# Side-chain mutations in a minibinder against an Alteribacter DUF309 protein

An arginine projecting from a helix marked the binding site on the target, a DUF309 domain-containing protein from Alteribacter. A helical minibinder of 67 residues both packed against it and paired with its charge. All structures and binding effects described here were predicted computationally, not measured.

Target sequence: MQYPEEYKEYLVYFQAERDLFECHEVMEEKWKEDRQDHWLALIQLAVSLYHHRQGNFPGAVRLLKKVIVTAEQKPAVFRSLGIDTDKWLNLMRERLAVLKKREGYTSFNLPFSDAGLEQDLMSKSRKEGFLWGEPETADNKNLVYKHKLRDRSDVIEARRKSLIKKRKEREAN

Starting binder sequence: SRFRRVLARLLAALKRANPDAYSLVYIFGKSFDDDESDEEKFEVLEDALEFFPDSVVEIFREIYEEE

Predicted structure:
């Protein structure tokens, strides 16, 4: 296989399922293995779009600027990942302008130079019940706010109790 | 730096308490540059807090006051 499985999973989450949260989770596992900047850039792209969708324009801008710098510094690496890097850079610069104007979120499609990769992912996505490259549904609040819906209050409360106890112990001493 | 200590402690606490939030904060943290002052970094993080789970906000405030 020419491409890592985590990268292909990222691409299906990114461009078919539109699950930007899962994009960063699956690619983070790959990135932890070798700490390569190009994996980090792909994670930052997904997280930038995730913030844009939630209305955090400054956060989205900050992250997207990092992606643009990495793509400008290492264009051959992204081309080796089957991305049309020149077109990708133009699309990201257009998105950066949209963000700075605080304009509403729309889906972002990666442009591919490897048509075979894109066709394989399109077929894989279809088998899983997703349309490749289609705009995401704007009203899917579970995808937009997924991290808030999965907050674990029992673990958080245990953390709070531990911190309060430690504070009281320091104050008594 | 103070920002780095606060961020490291926040990430350590979130790793167990809310792994999804940990990942988001970790990636957001990689967006900060060395040439930014601690004050600039804290302002950016504090402005972003409303877009994170309440656990991130609560733990951050506890650590920030201690540091």
């Amino acid at each position: 296989m020419q491409y890592p499985e985590e990268y292909k999973e990222y691409l299906v989450y990114f461009q078919a399922e539109r699950d930007l949260f899962e994009c960063h989770e699956v690619m983070e596992e790959k990135w932890k293995e070798d700490r390569q900047d190009h994996w980090l850039a792909l994670i930052q792209l997904a997280v930038s779009l995730y913030h844009h969708r939630q209305g955090n324009f400054p956060g989205a801008v900050r992250l997207l600027k990092k992606v643009i710098v990495t793509a400008e510094q290492k264009p051959a690496v992204f081309r080796s990942l089957g991305i049309d890097t020149d077109k990708w850079l133009n699309l990201m610069r257009e998105r950066l302008a949209v963000l700075k104007k605080r304009e509403g979120y729309t889906s972002f499609n990666l442009p591919f130079s490897d048509a075979g990769l894109e066709q394989d992912l399109m077929s894989k996505s279809r088998k899983e019940g997703f349309l490749w490259g289609e705009p995401e549904t704007a009203d899917n609040k579970n995808l937009v706010y997924k991290h808030k819906l999965r907050d674990r209050s029992d673990v958080i409360e245990a953390r709070r109790k531990s911190l309060i106890k430690k504070r009281k112990e320091r104050e008594a001493n | 730096s103070r920002f780095r200590r606060v961020l490291a402690r926040l990430l350590a606490a979130l790793k167990r308490a809310n792994p999804d939030a940990y990942s988001l904060v970790y990636i957001f943290g990689k967006s900060f540059d060395d040439d930014e002052s601690d004050e600039e970094k804290f302002e950016v993080l504090e402005d972003a807090l409303e877009f994170f789970p309440d656990s991130v906000v609560e733990i951050f405030r506890e650590i920030y006051e201690e540091e």

This arginine, target Arg62, met binder Ser31, Phe32, Glu36 and Val44. The binder's second helix lay across target Phe21, His24, Trp31 and Ile43, while its fourth reached target Ile156, Arg159 and Leu163. Each round made one mutation in the working design, the best binder up to that point.

Round 1. Asp54Met replaced a fourth-helix residue that only grazed target Asp151. Its predicted effect on binding, judged against the working design, was neutral. Methionine found no lasting partner, and removing a negative charge near Asp151 apparently mattered little. Asp54 was retained.

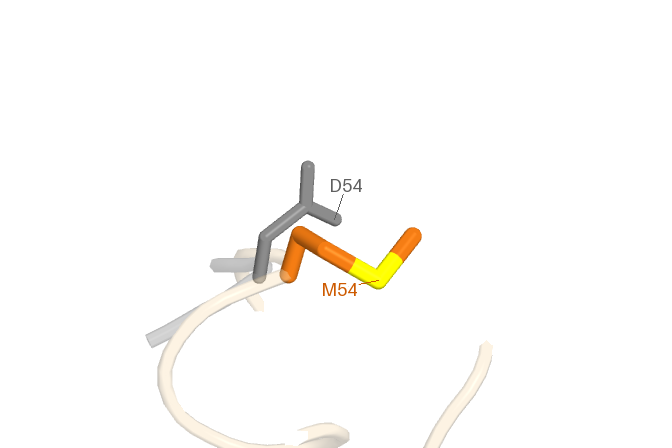
Asp54Met, with the old side chain in gray and the new in orange; target residues, blue in close-ups, were too distant to be drawn here. Each close-up shows one of several predicted models, with close polar atoms joined by dashes; the text goes by what most predictions agree on, which may be fewer bonds.

Round 2. Ala13Asp altered a first-helix residue that rested against target Arg159. Modelled binding came out about equal to that of the working design. The aspartate formed a salt bridge with Arg159, but the cost of stripping water from both charges may have offset it. Ala13 stayed.

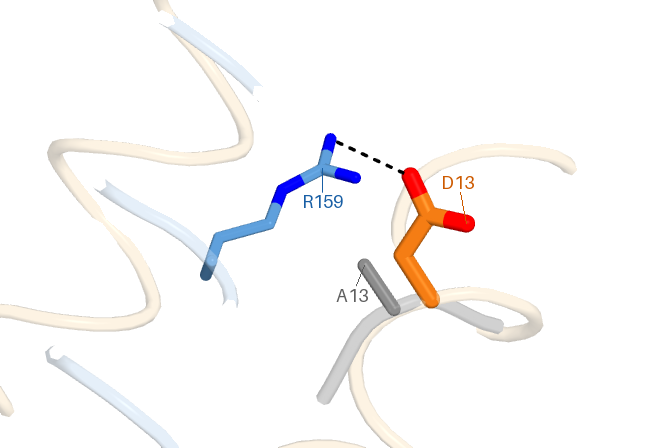
Ala13Asp beside target Arg159.

Round 3. Ser31Asp changed a second-helix serine that lay against target Arg62 and hydrogen-bonded to it through the backbone. Incorporating it was predicted to reduce affinity. The variant could not be placed reliably on the target, leaving the cause uncertain. Despite the positive charges nearby, the space may have suited only a small, neutral residue. Ser31 was kept.

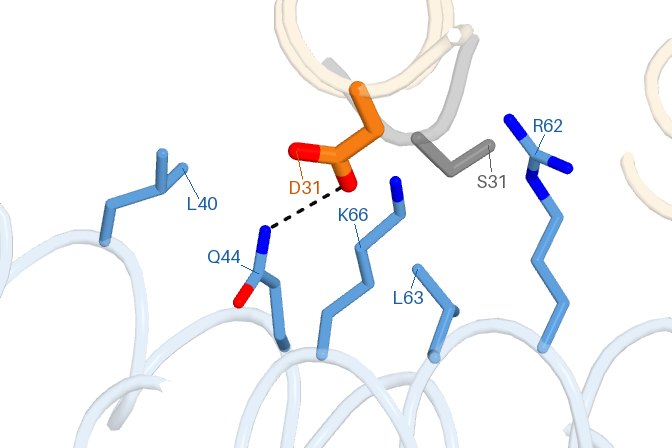
Ser31Asp among target Leu40, Gln44, Arg62, Leu63 and Lys66.

Round 4. Asn18Asp affected the loop after the first helix, where asparagine hydrogen-bonded to target Asp151. With this mutation, the binder was expected to bind equally well. Aspartate, which lacks the amide's hydrogen-bond donor, held no steady contact, and the binder shifted, losing the bond from its Tyr26 to target Arg35. These bonds appeared dispensable, but the mutation was not adopted.

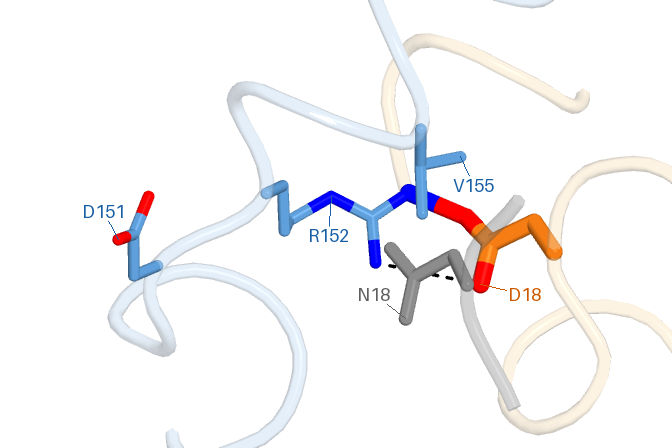
Asn18Asp with target Asp151, Arg152 and Val155.

Round 5. Ser55Trp enlarged a fourth-helix residue that hydrogen-bonded to target Asp151 and touched target Ile156. It was expected to leave affinity intact. Tryptophan still packed against Ile156 but gave up the hydrogen bond, so its larger nonpolar surface may merely have covered the loss. Ser55 remained.

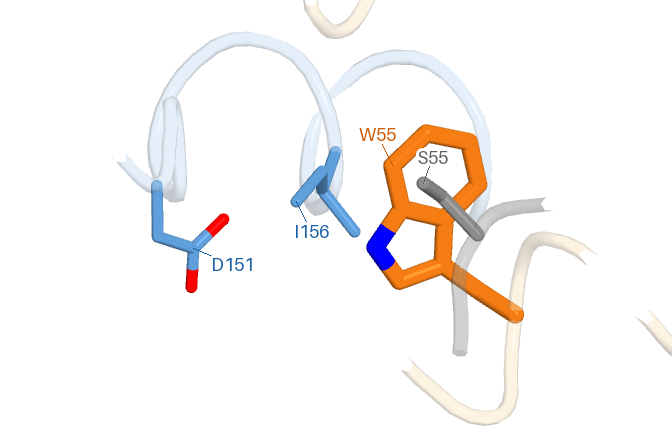
Ser55Trp near target Asp151 and Ile156, with the old binder laid onto the new pose.

Round 6. Glu36Lys reversed the charge of a loop residue that formed a salt bridge with target Arg62. The computed effect, relative to the working design, was a reduction in binding. No dependable model of the complex emerged, but exchanging attraction to Arg62 for repulsion was a plausible cause. Glu36 was retained.

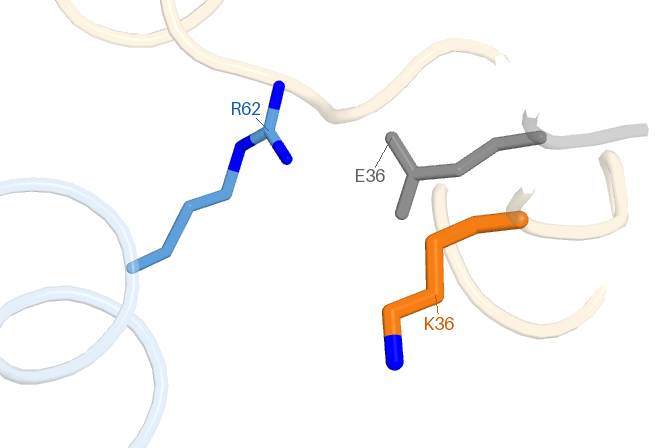
Glu36Lys beside target Arg62.

Round 7. Arg61Glu reversed a fourth-helix charge that had no consistent contact with the target. Predicted binding came out level with the working design. Glutamate likewise stayed clear of the target, which probably explained the tolerance, although binder Ser31 gained a hydrogen bond to target Arg62. Arg61 stayed.

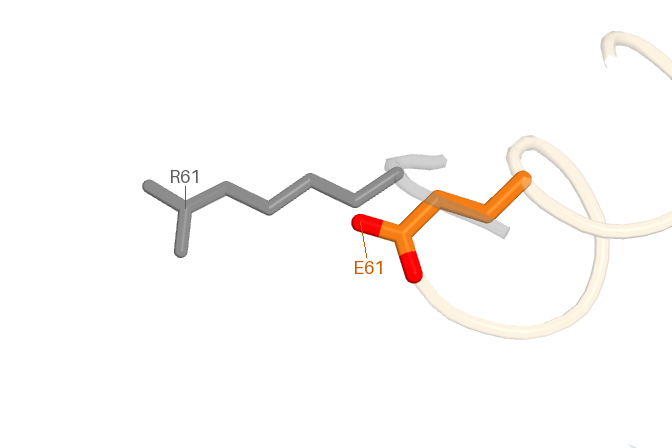
Arg61Glu, with no target residue close enough to be drawn.

Round 8. Lys30Tyr replaced a second-helix lysine that brushed target Trp31, Gln44 and Lys66. Incorporating it was predicted to boost affinity. Tyrosine packed against target Trp31 and Leu40, and along the same helix binder Ser23 gained a hydrogen bond to target Glu25. An aromatic ring probably covered this nonpolar patch better than a flexible, charged chain. Tyr30 entered the working design.

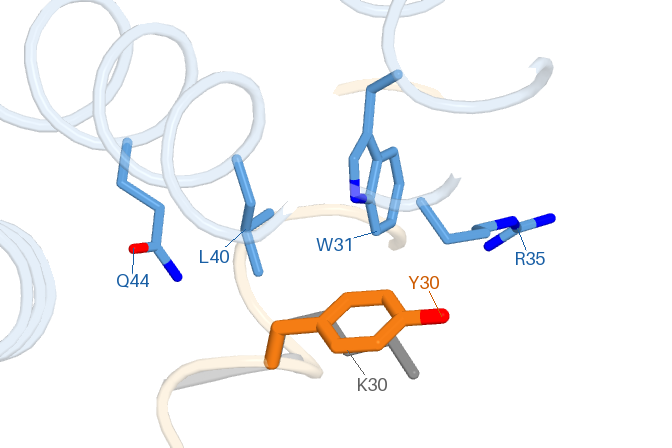
Lys30Tyr among target Trp31, Arg35, Leu40 and Gln44.

Round 9. Pro53Tyr altered the loop between the third and fourth helices, where proline sat against target Lys148 and Asp151. With this mutation, the binder was predicted to bind far worse. Its position on the target could not be established with confidence. Losing proline's rigidity, crowding the site with a large ring, or both may have been responsible. Pro53 was kept.

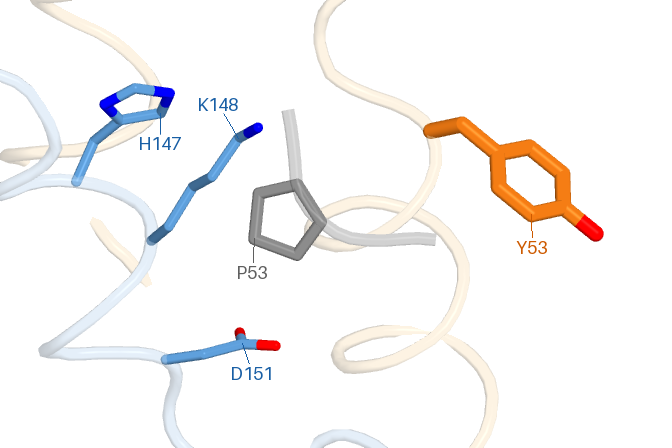
Pro53Tyr laid onto the earlier design's pose, near target His147, Lys148 and Asp151.

Round 10. Asp47Glu lengthened a third-helix side chain that had no stable target partner. It was expected to raise affinity. Glutamate packed against target Pro58, and since the charge was unchanged, the reach of the extra methylene group was the likely benefit. Glu47 was carried forward with Tyr30.

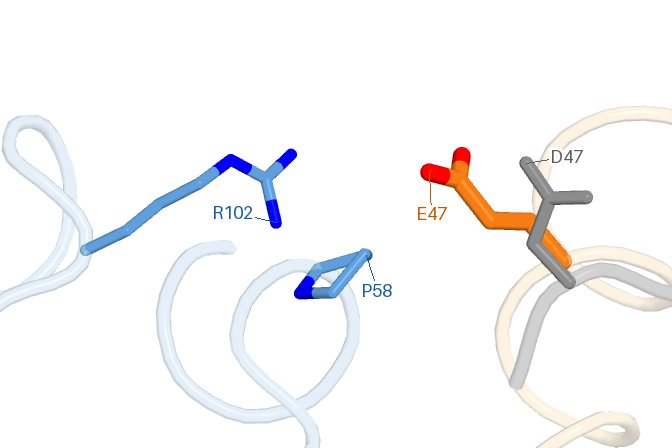
Asp47Glu with target Pro58 and Arg102.

Round 11. Ala48Tyr replaced a third-helix alanine that scarcely reached target Asn56. The predicted effect on binding, judged against the working design, was a large improvement. Tyrosine packed against target His51 and Gly59 and hydrogen-bonded to His51, suggesting that it filled vacant space while satisfying a polar partner. Elsewhere, binder Asn18 and Asp20 engaged target Leu149, while binder Leu24 and Phe51 lost contacts with target His147. Tyr48 joined the working design.

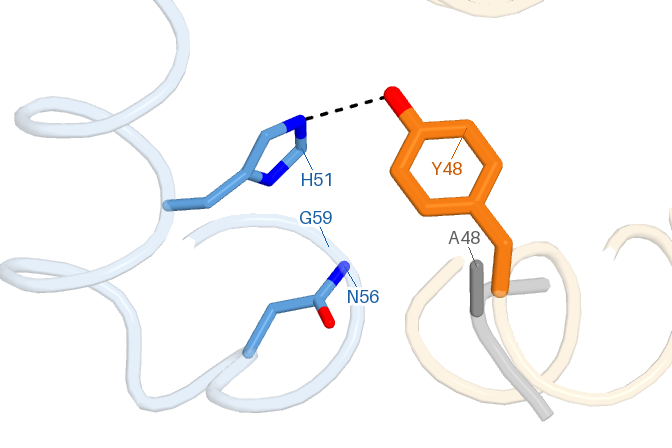
Ala48Tyr among target His51, Asn56 and Gly59.

Round 12. Gly29Ala added a methyl group at a second-helix position without steady target contact. Computed binding came out about equal to that of the working design. Alanine did not engage the target either, and its greater preference for helices brought no evident benefit. Gly29 remained.

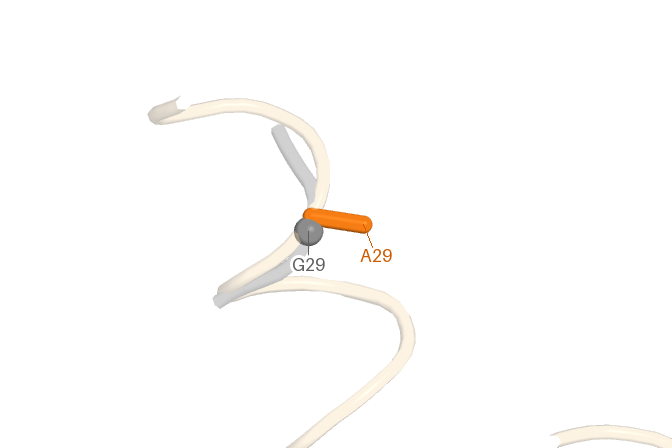
Gly29Ala, with no target residue within drawing range.

Round 13. Ala17Ile changed a first-helix residue that touched target Ile156 and shared a backbone hydrogen bond with target Arg152. Incorporating it was not predicted to alter affinity appreciably. Isoleucine kept neither interaction, and binder Asn18, Pro19 and Asp20 also lost contacts. The modelled interface did not explain why these losses were tolerated. Ala17 was retained.

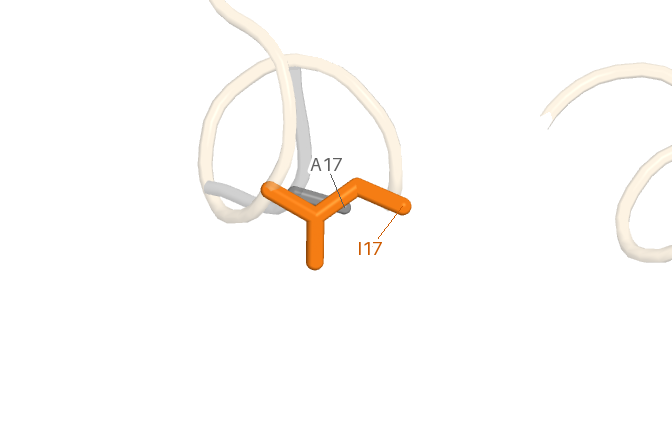
Ala17Ile, with the old binder laid onto the new pose and no target residue near enough to be drawn.

Round 14. Tyr30Leu replaced the second-helix tyrosine, which by then packed against target Trp31 and Leu40 and hydrogen-bonded to target Arg35. With this mutation, the binder was expected to bind about as well. Leucine preserved only the Trp31 contact, while binder Leu24 and Phe28 gained packing elsewhere. Nonpolar cover of Trp31 therefore seemed more important than the ring or its hydroxyl. Tyr30 stayed.

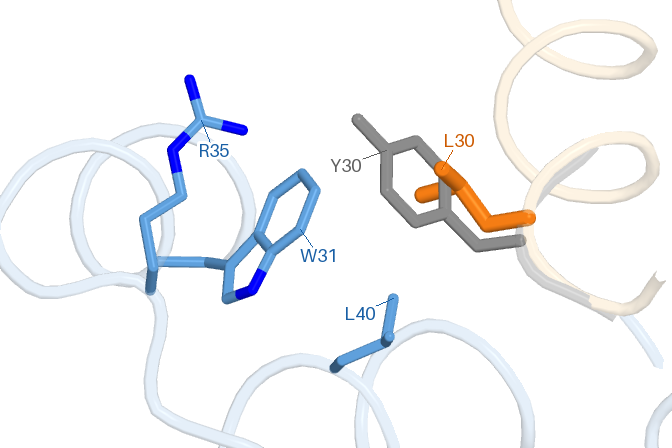
Tyr30Leu beside target Trp31, Arg35 and Leu40.

Round 15. Pro53Met replaced the loop proline, which now rested on target Leu149. It was expected to lower affinity. Methionine made no lasting contact, and binder Ala17 and Asn18 lost hydrogen bonds to the target backbone. Because a flexible chain and an aromatic ring both fared worse here, proline probably helped by fixing the loop's shape. Pro53 was kept.

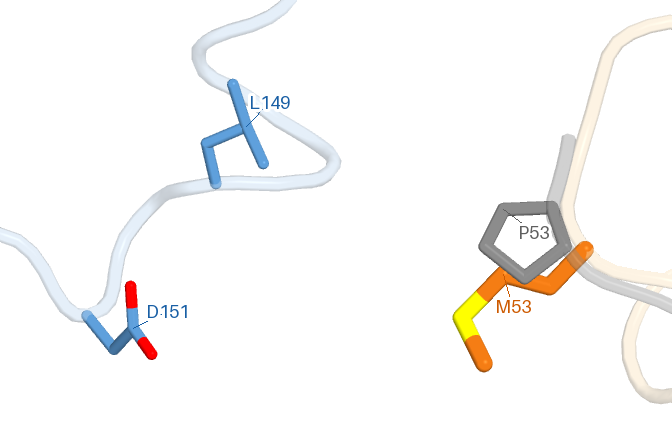
Pro53Met near target Leu149 and Asp151.

Round 16. Val44Ala shortened a third-helix residue that packed against target Arg62. Its computed effect on binding, judged against the working design, was neutral. Alanine only skimmed Arg62, and other contacts were both gained and lost, so the valine's packing appeared to contribute little. Val44 remained.

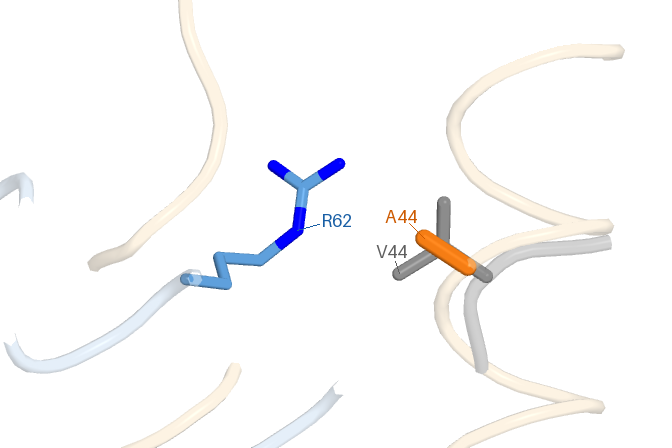
Val44Ala beside target Arg62.

The best design overall was that of round 11, which combined Lys30Tyr, Asp47Glu and Ala48Tyr. It was predicted to bind far better than the starting binder, and its interface was modelled with confidence.

Final binder sequence: SRFRRVLARLLAALKRANPDAYSLVYIFGYSFDDDESDEEKFEVLEEYLEFFPDSVVEIFREIYEEE

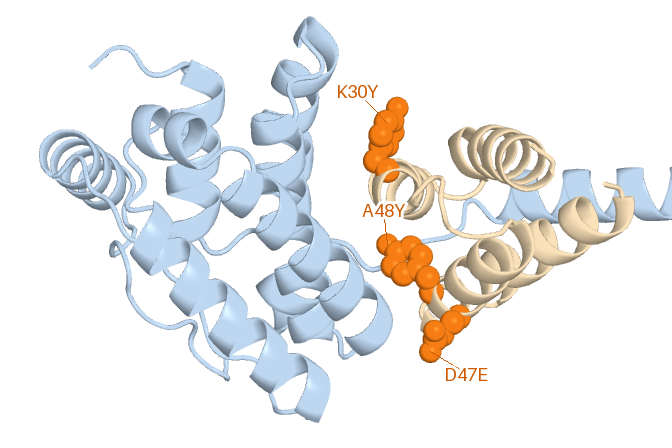
The final complex, with the target in pale blue, the binder in pale orange and the side chains that differ from the start as orange spheres.

Overall, the predictions favored a binder whose second helix laid Leu24, Tyr26, Ile27 and Phe28 across the target's aromatic and aliphatic surface, although these positions were not varied. Binder position 30 called for a sizeable hydrophobic side chain against target Trp31, with tyrosine and leucine about equally suitable. On the third helix, the predictions strongly favored Tyr48 against target His51 and Gly59, and also preferred Glu47, long enough to reach target Pro58. Around target Arg62 they favored the binder's small, neutral Ser31 and acidic Glu36, and beside target Leu149 its rigid Pro53. The choices to avoid were aspartate at binder position 31, lysine at 36, and tyrosine or methionine at 53. Changing the charge at binder positions 13, 18, 54 or 61, or the bulk at 17, 29, 44 or 55, offered no predicted advantage.